# Reading an antibody interface on YfcL

The binder covers a patch of YfcL, a protein from Alteromonadaceae, where a helical face bearing aromatic side chains lies beside an acidic loop and its flanking helices.

Target sequence: MQHQDTQQNQEPHQAFEALVDTIQNKFDGVVEHGTDQELFIAGYLSGHFSLVVSQCQLQGEETAAALNTQMLASLDKAFADGELEEPDQQQVKAFWAACIQ

The starting binder is an antibody Fv, with heavy (VH) and light (VL) variable domains: VH: DVQLQESGPSLVKPSQTLSLTCSVTGDSITKGFWSWIRKFPGNRLEYMGYVARGGLTRYNPSLKSRISITRDTSKNQYYLDLNSVTTEDTATYYCANNHGAYWGQGTLVTVSA VL: DIVLTQSPATLSVTPGNSVSLSCRASQSVEKYLHWYQQKSHESPRLLIKAASTLESGIPSRFSGSGSGTDFTLSINSVETEDFGMYFCQQYNSFPYTFGGGTKLEIK

Numbering runs sequentially along each chain, without a standard antibody scheme. Binder residues are marked heavy or light. Every structure here, like every gain or loss in binding, is a computational estimate rather than a measurement.

Each trial mutates the incumbent, the best design so far, and is compared with it.

## CDR-L3 beside the acidic residues

Problem 1. What is the predicted binding consequence of light Y96F?

Solution. Binding is predicted to fall sharply. Light Tyr96 rests against target Glu85 and hydrogen-bonds to target Asp88. Phenylalanine keeps the ring but lacks the hydroxyl, suggesting that a polar tip matters among these carboxylates. The variant has no reliable modelled pose, and the starting design remains the incumbent.

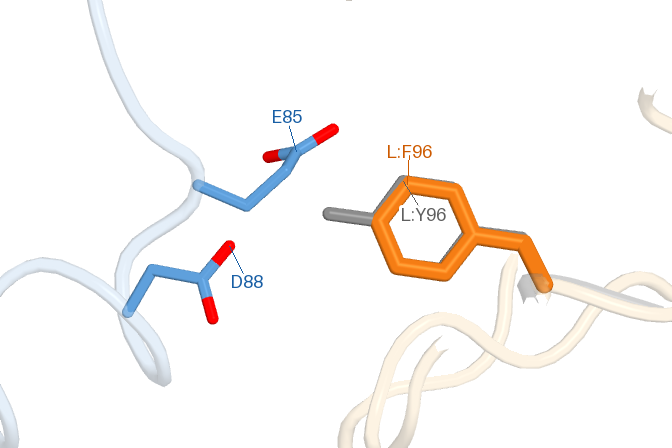
Light Y96F is laid onto the earlier design's pose near target Glu85 and Asp88, with the old side chain gray, the new one orange and target residues blue. Only one of the repeated predictions is pictured each time, with dashes for its possible hydrogen bonds; only those that persist from model to model count as bonds in the text.

Problem 2. Does the light Y96K variant hold the target more tightly?

Solution. Seemingly not; its predicted grip loosens. Lysine could in principle pair with target Glu85 or Asp88, but no dependable pose emerges. A flexible charge apparently cannot replace a ring and hydroxyl together, so light Tyr96 stays.

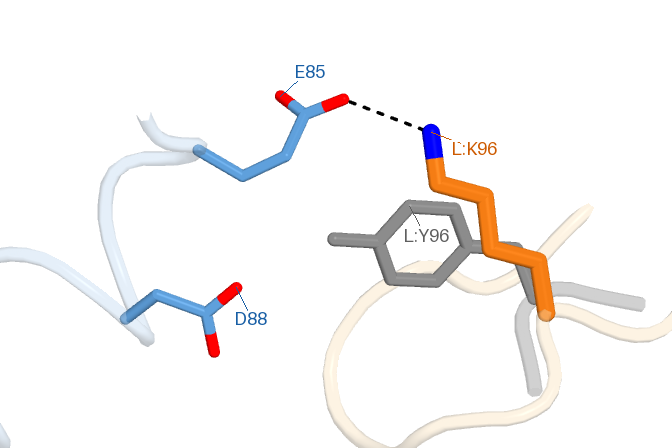
Light Y96K is shown with target Glu85 and Asp88.

## CDR-H1 against the loop

Problem 3. How does heavy F33Y affect recognition of the target?

Solution. Predicted recognition improves. Heavy Phe33 lies against target Glu83, Leu84 and Glu85. Tyrosine narrows that contact to Glu85 but adds a hydrogen bond to it, plausibly a better match for an acidic loop. The gain comes even though light Tyr91 loses contact with target Pro87 and light Tyr96 loses its bond to target Asp88. This variant becomes the incumbent.

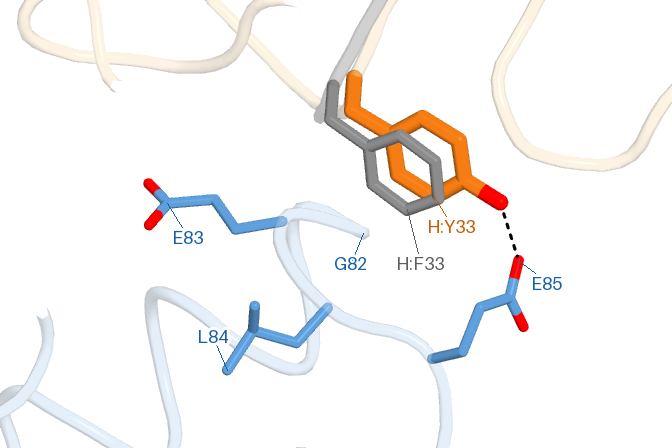
Heavy F33Y is shown beside target Gly82, Glu83, Leu84 and Glu85.

Problem 4. After heavy Y33W, how well does the binder bind?

Solution. Probably much less well, according to the prediction. The hydroxyl that bonds to target Glu85 is gone, and the complex cannot be modelled with confidence. Tryptophan's broad ring system may be too bulky here, or its hydrogen-bond donor misplaced. The incumbent keeps heavy Tyr33.

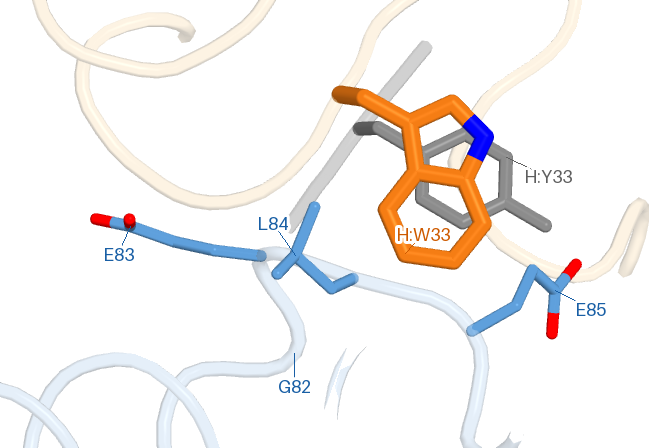
Heavy Y33W is shown against the target loop from Gly82 to Glu85.

## CDR-L3 near target Pro87

Problem 5. Does light N92D make this a weaker binder?

Solution. Yes, it is predicted to be weaker. Old and new residues alike only graze target Pro87, but contacts shift elsewhere. Heavy Tyr33 trades its bond to target Glu85 for one to Asp88 and touches Leu84, while heavy Lys31 reaches target Glu83. Heavy Arg58 loses its salt bridge to target Asp88, and heavy Gly32 its backbone bond to target Asp81. Added negative charge near an acidic surface may unsettle the fit. The mutation is dropped.

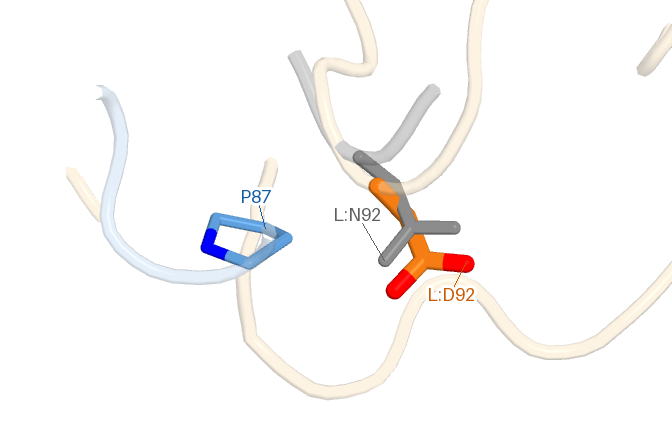
Light N92D is shown next to target Pro87.

## CDR-H2 across the helices

Problem 6. What does heavy R58G mean for binding?

Solution. Predicted binding is greatly reduced. Heavy Arg58 hydrogen-bonds to target Gln37, leans on Phe40 and forms a salt bridge with Asp88, linking separate helices. Glycine has no side chain for any of these jobs, which probably explains why no convincing pose is found. The arginine is retained.

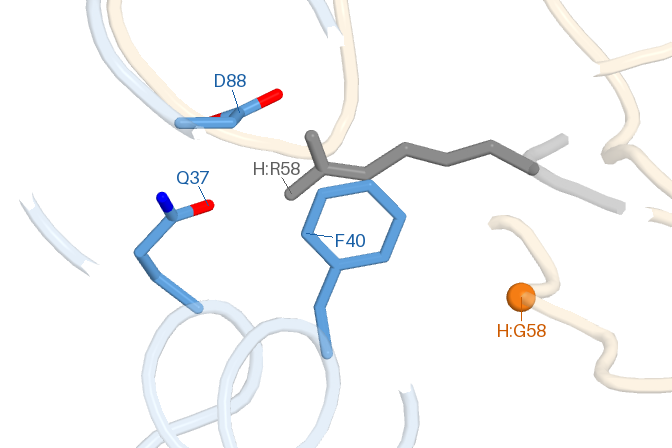
Heavy R58G is shown with target Gln37, Phe40 and Asp88.

## CDR-L1 on the helix after the loop

Problem 7. Does light Y32A tighten the binder's hold?

Solution. Seemingly not; the computed grip is far looser. Light Tyr32 covers target Glu86 and Pro87 and hydrogen-bonds to Gln90. Alanine's methyl group is probably too short to cover that surface and cannot make the bond. The pose becomes uncertain, and the incumbent stands.

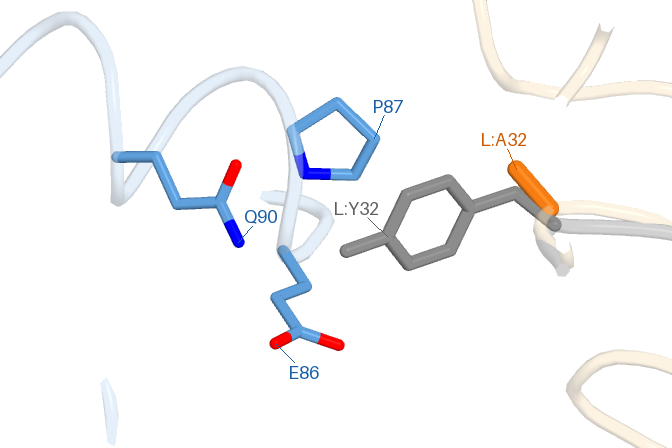
Light Y32A is shown with target Glu86, Pro87 and Gln90.

Problem 8. What happens to recognition with light Y32L?

Solution. Modelled recognition suffers badly, leaving no trustworthy pose. Leucine offers hydrophobic bulk, but neither a flat face for target Pro87 nor a polar tip for Gln90. Bulk alone seems insufficient, and the mutation is set aside.

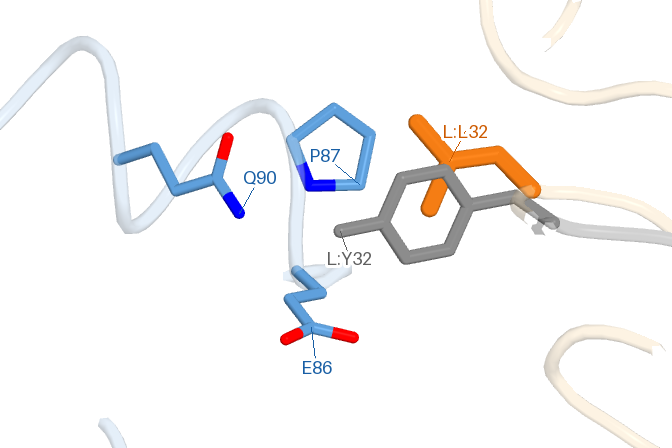
Light Y32L is shown beside target Glu86, Pro87 and Gln90.

Problem 9. How well does the binder bind once it carries light Y32G?

Solution. It is expected to bind far less well. Glycine removes the side chain that meets target Glu86, Pro87 and Gln90, and may also loosen CDR-L1. The model cannot place this variant securely, and the incumbent is unchanged.

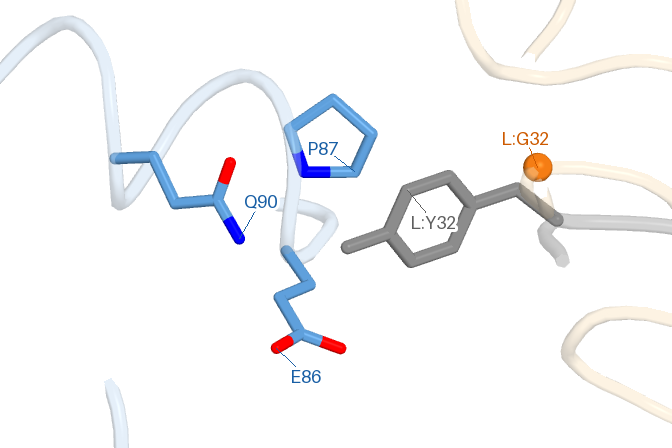
Light Y32G is shown near target Glu86, Pro87 and Gln90.

Problem 10. Does light Y32R weaken the binder?

Solution. Yes, and the predicted loss is large. Arginine can donate hydrogen bonds and might complement target Glu86, yet it gives no reliable pose. Together, the substitutions here suggest that tyrosine's combination of rigid ring and hydroxyl is what suits this site. Light Tyr32 stays.

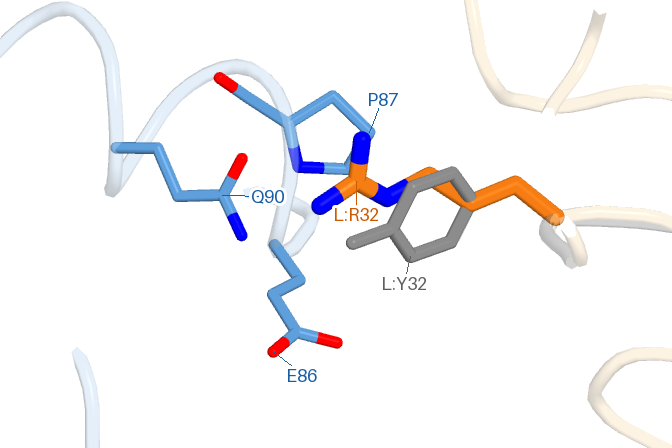
Light Y32R is laid onto the earlier design's pose by target Glu86, Pro87 and Gln90.

## Both chains around target Glu85

Problem 11. What is the consequence of heavy Y33I for binding?

Solution. Computed binding drops steeply, and the pose is unresolved. Heavy Tyr33 both touches target Glu85 and bonds to it. Isoleucine is shorter, branched and nonpolar, so it probably has neither the reach nor the chemistry for this loop. It is not adopted.

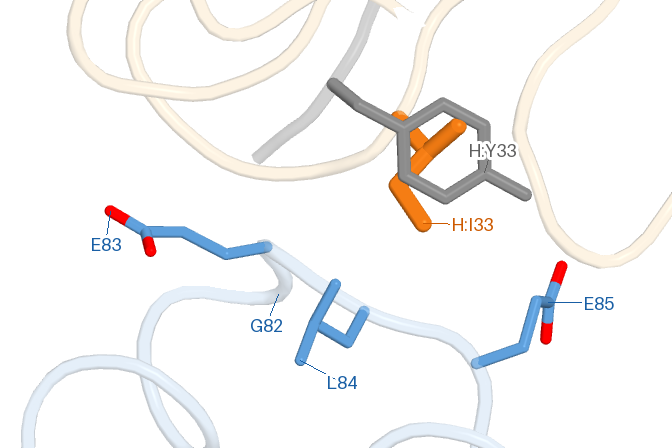
Heavy Y33I is shown with target Gly82, Glu83, Leu84 and Glu85.

Problem 12. With heavy Tyr33 now in place, does light Y96F give a firmer hold?

Solution. Seemingly not; the predicted hold is again much weaker, with no dependable pose. In this incumbent, light Tyr96 touches target Glu85 but shows no bond to Asp88, so the listed contacts do not explain why losing the hydroxyl costs so much. The tyrosine is kept.

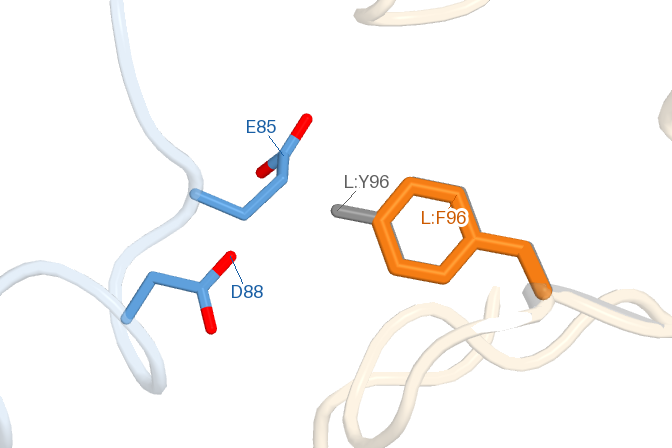
Light Y96F is laid onto the earlier design's pose beside target Glu85 and Asp88.

Problem 13. How does heavy Y33R + light E30S affect recognition?

Solution. Recognition improves in the model. Where heavy Tyr33 hydrogen-bonded to target Glu85, arginine forms a salt bridge, lies along Glu83 and Glu85, and bonds to the Gly82 backbone. Heavy Asn98 gains contact with target Gly82 and a bond to the Asp81 backbone, while heavy Gly32 loses its own bond there. Light Tyr91 regains target Pro87.

Neither glutamate nor serine at light position 30 makes a steady contact, although removing a negative charge could ease repulsion from the target. Both mutations plausibly suit an acidic surface, and their contributions cannot be separated. The pair enters the incumbent.

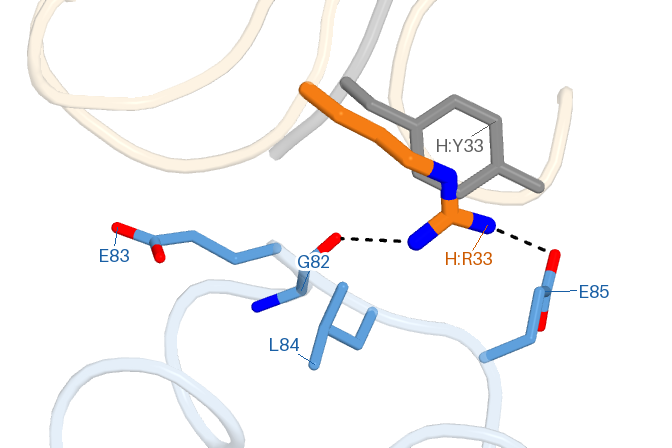
Heavy Y33R is shown against target Gly82, Glu83, Leu84 and Glu85.

Problem 14. After heavy Y50L + light Y91N, how well does the binder bind?

Solution. Probably far less well, the prediction indicates. Heavy Tyr50 rests on target Phe40, whereas leucine makes no lasting contact. Light Asn91 still touches target Glu85 and adds a hydrogen bond to it, but gives up the tyrosine's contact with Pro87.

Heavy Arg33 picks up target Leu84, but heavy Asn98 loses its new contacts with target Asp81 and Gly82, and light Tyr96 lacks its bond to target Asp88. Lost aromatic packing may outweigh the added bond, though neither mutation can be blamed alone. Both are discarded.

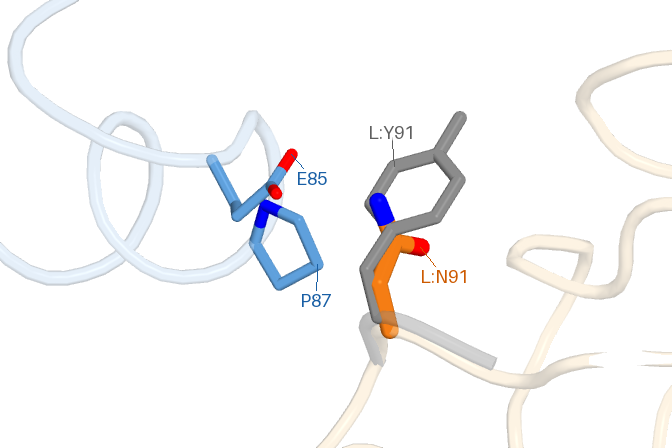
Light Y91N is shown with target Glu85 and Pro87.

## CDR-H2 and the aromatic face

Problem 15. Does heavy A52I make the binder weaker?

Solution. No, it is predicted to be much stronger. Heavy Ala52 has no steady contact, while isoleucine reaches target Tyr44 and Glu83, probably filling a gap between helix and loop. Heavy Arg33 adds a bond to the target Glu83 backbone, and heavy His99 one to target Glu85. Heavy Arg53 stops packing against target Glu83 but keeps its salt bridge. This variant takes over as the incumbent.

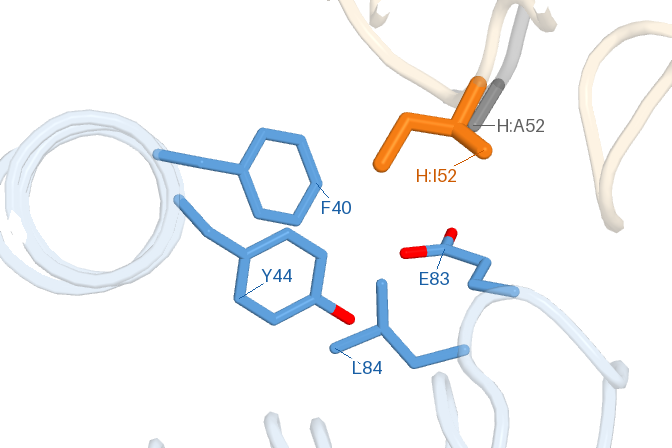
Heavy A52I is shown among target Phe40, Tyr44, Glu83 and Leu84.

Problem 16. What effect does heavy R58V have on binding?

Solution. Predicted binding is reduced. Valine preserves the contact with target Phe40, which heavy Ile52 now also touches, but loses the hydrogen bond to target Gln37 and the salt bridge to Asp88. Packing apparently does not compensate for those polar links, so heavy Arg58 stays.

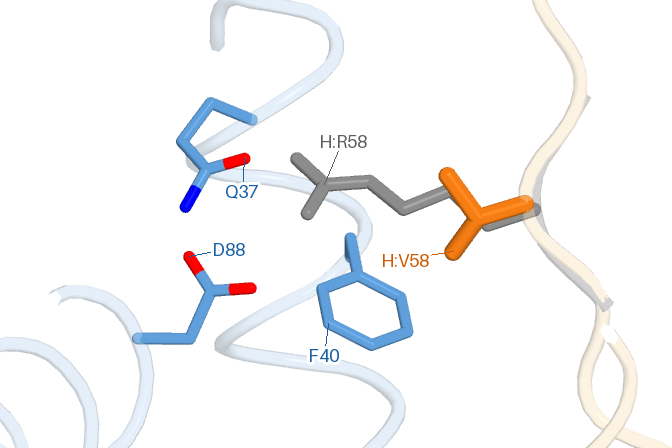
Heavy R58V is shown with target Gln37, Phe40 and Asp88.

Problem 17. Does the heavy Y50M + L56V variant grip the target more tightly?

Solution. Seemingly not; its modelled grip slackens. Heavy Met50 still meets target Phe40, as the tyrosine does. Heavy Leu56 lies on target Phe40 and Tyr44, but the shorter valine only brushes Phe40. Heavy Arg53 regains packing with target Glu83 and light Lys31 forms a salt bridge with target Glu86, while light Tyr96 loses its bond to target Asp88. Thinner coverage of the aromatic face is a plausible cause, though the mutations are not tested separately. Neither is carried forward.

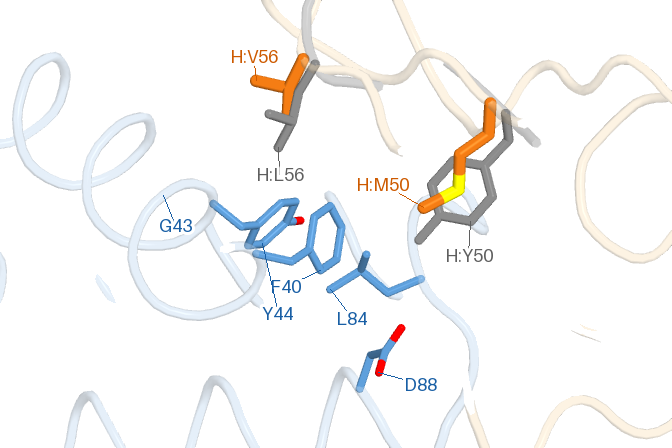
Heavy Y50M + L56V is shown with target Phe40, Gly43, Tyr44, Leu84 and Asp88.

Problem 18. How well is the target recognised after heavy R58M?

Solution. Predicted recognition suffers. Methionine resembles arginine's nonpolar stem and keeps target Phe40, but the links to Gln37 and Asp88 vanish. Heavy Ile52 gains target Phe40, heavy Arg53 packs against target Glu83, and heavy Lys64 pairs with target Asp36, yet these do not make up the difference. As with glycine and valine, the missing charged head is the likely cost. The incumbent holds.

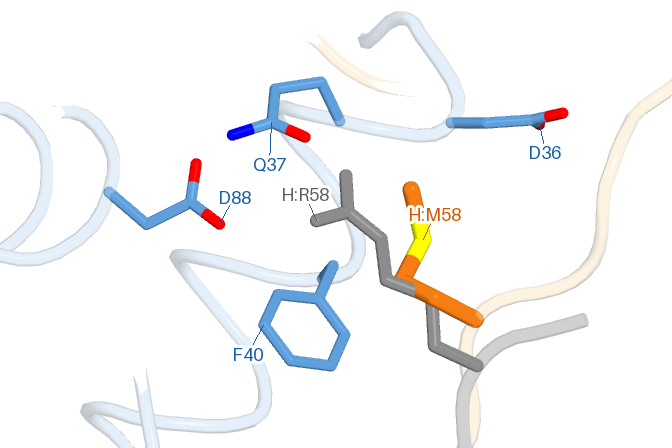
Heavy R58M is shown with target Asp36, Gln37, Phe40 and Asp88.

## The whole interface

The best design carries heavy F33R + A52I and light E30S. It is predicted to bind far better than the start, with a confidently modelled interface.

Its sequence is: VH: DVQLQESGPSLVKPSQTLSLTCSVTGDSITKGRWSWIRKFPGNRLEYMGYVIRGGLTRYNPSLKSRISITRDTSKNQYYLDLNSVTTEDTATYYCANNHGAYWGQGTLVTVSA VL: DIVLTQSPATLSVTPGNSVSLSCRASQSVSKYLHWYQQKSHESPRLLIKAASTLESGIPSRFSGSGSGTDFTLSINSVETEDFGMYFCQQYNSFPYTFGGGTKLEIK

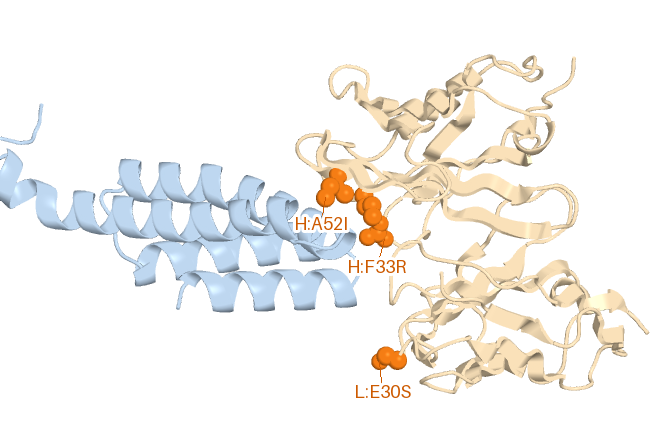
The final complex is shown with the target pale blue, the binder pale orange and the side chains that differ from the start as orange spheres.

## What this target wants from a binder

At the acidic loop, the predictions favor hydrogen-bond donors and well-placed positive charge. Heavy position 33 does better with tyrosine than phenylalanine, and better again with arginine when paired with light Ser30. Heavy Arg53, Asn98 and His99 add polar links along target Asp81 to Glu85, although they are not varied here.

On the aromatic face, the predictions favor nonpolar side chains with enough reach. Isoleucine at heavy position 52 gives the clearest gain, beside heavy Tyr50 and Leu56 over target Phe40 and Tyr44. Heavy position 58 prefers arginine, which combines packing with bonds to target Gln37 and Asp88.

Along target Glu85 to Gln90, the predictions favor tyrosine at light positions 32 and 96. Light Tyr91 also seems worth keeping, though it is only changed as part of a pair.

The changes they disfavor are tryptophan or isoleucine at heavy position 33, loss of the charge at heavy position 58, and aspartate at light position 92. Positive charge is no general remedy either: in place of light Tyr32 or Tyr96, it lowers predicted binding despite the acidic residues nearby.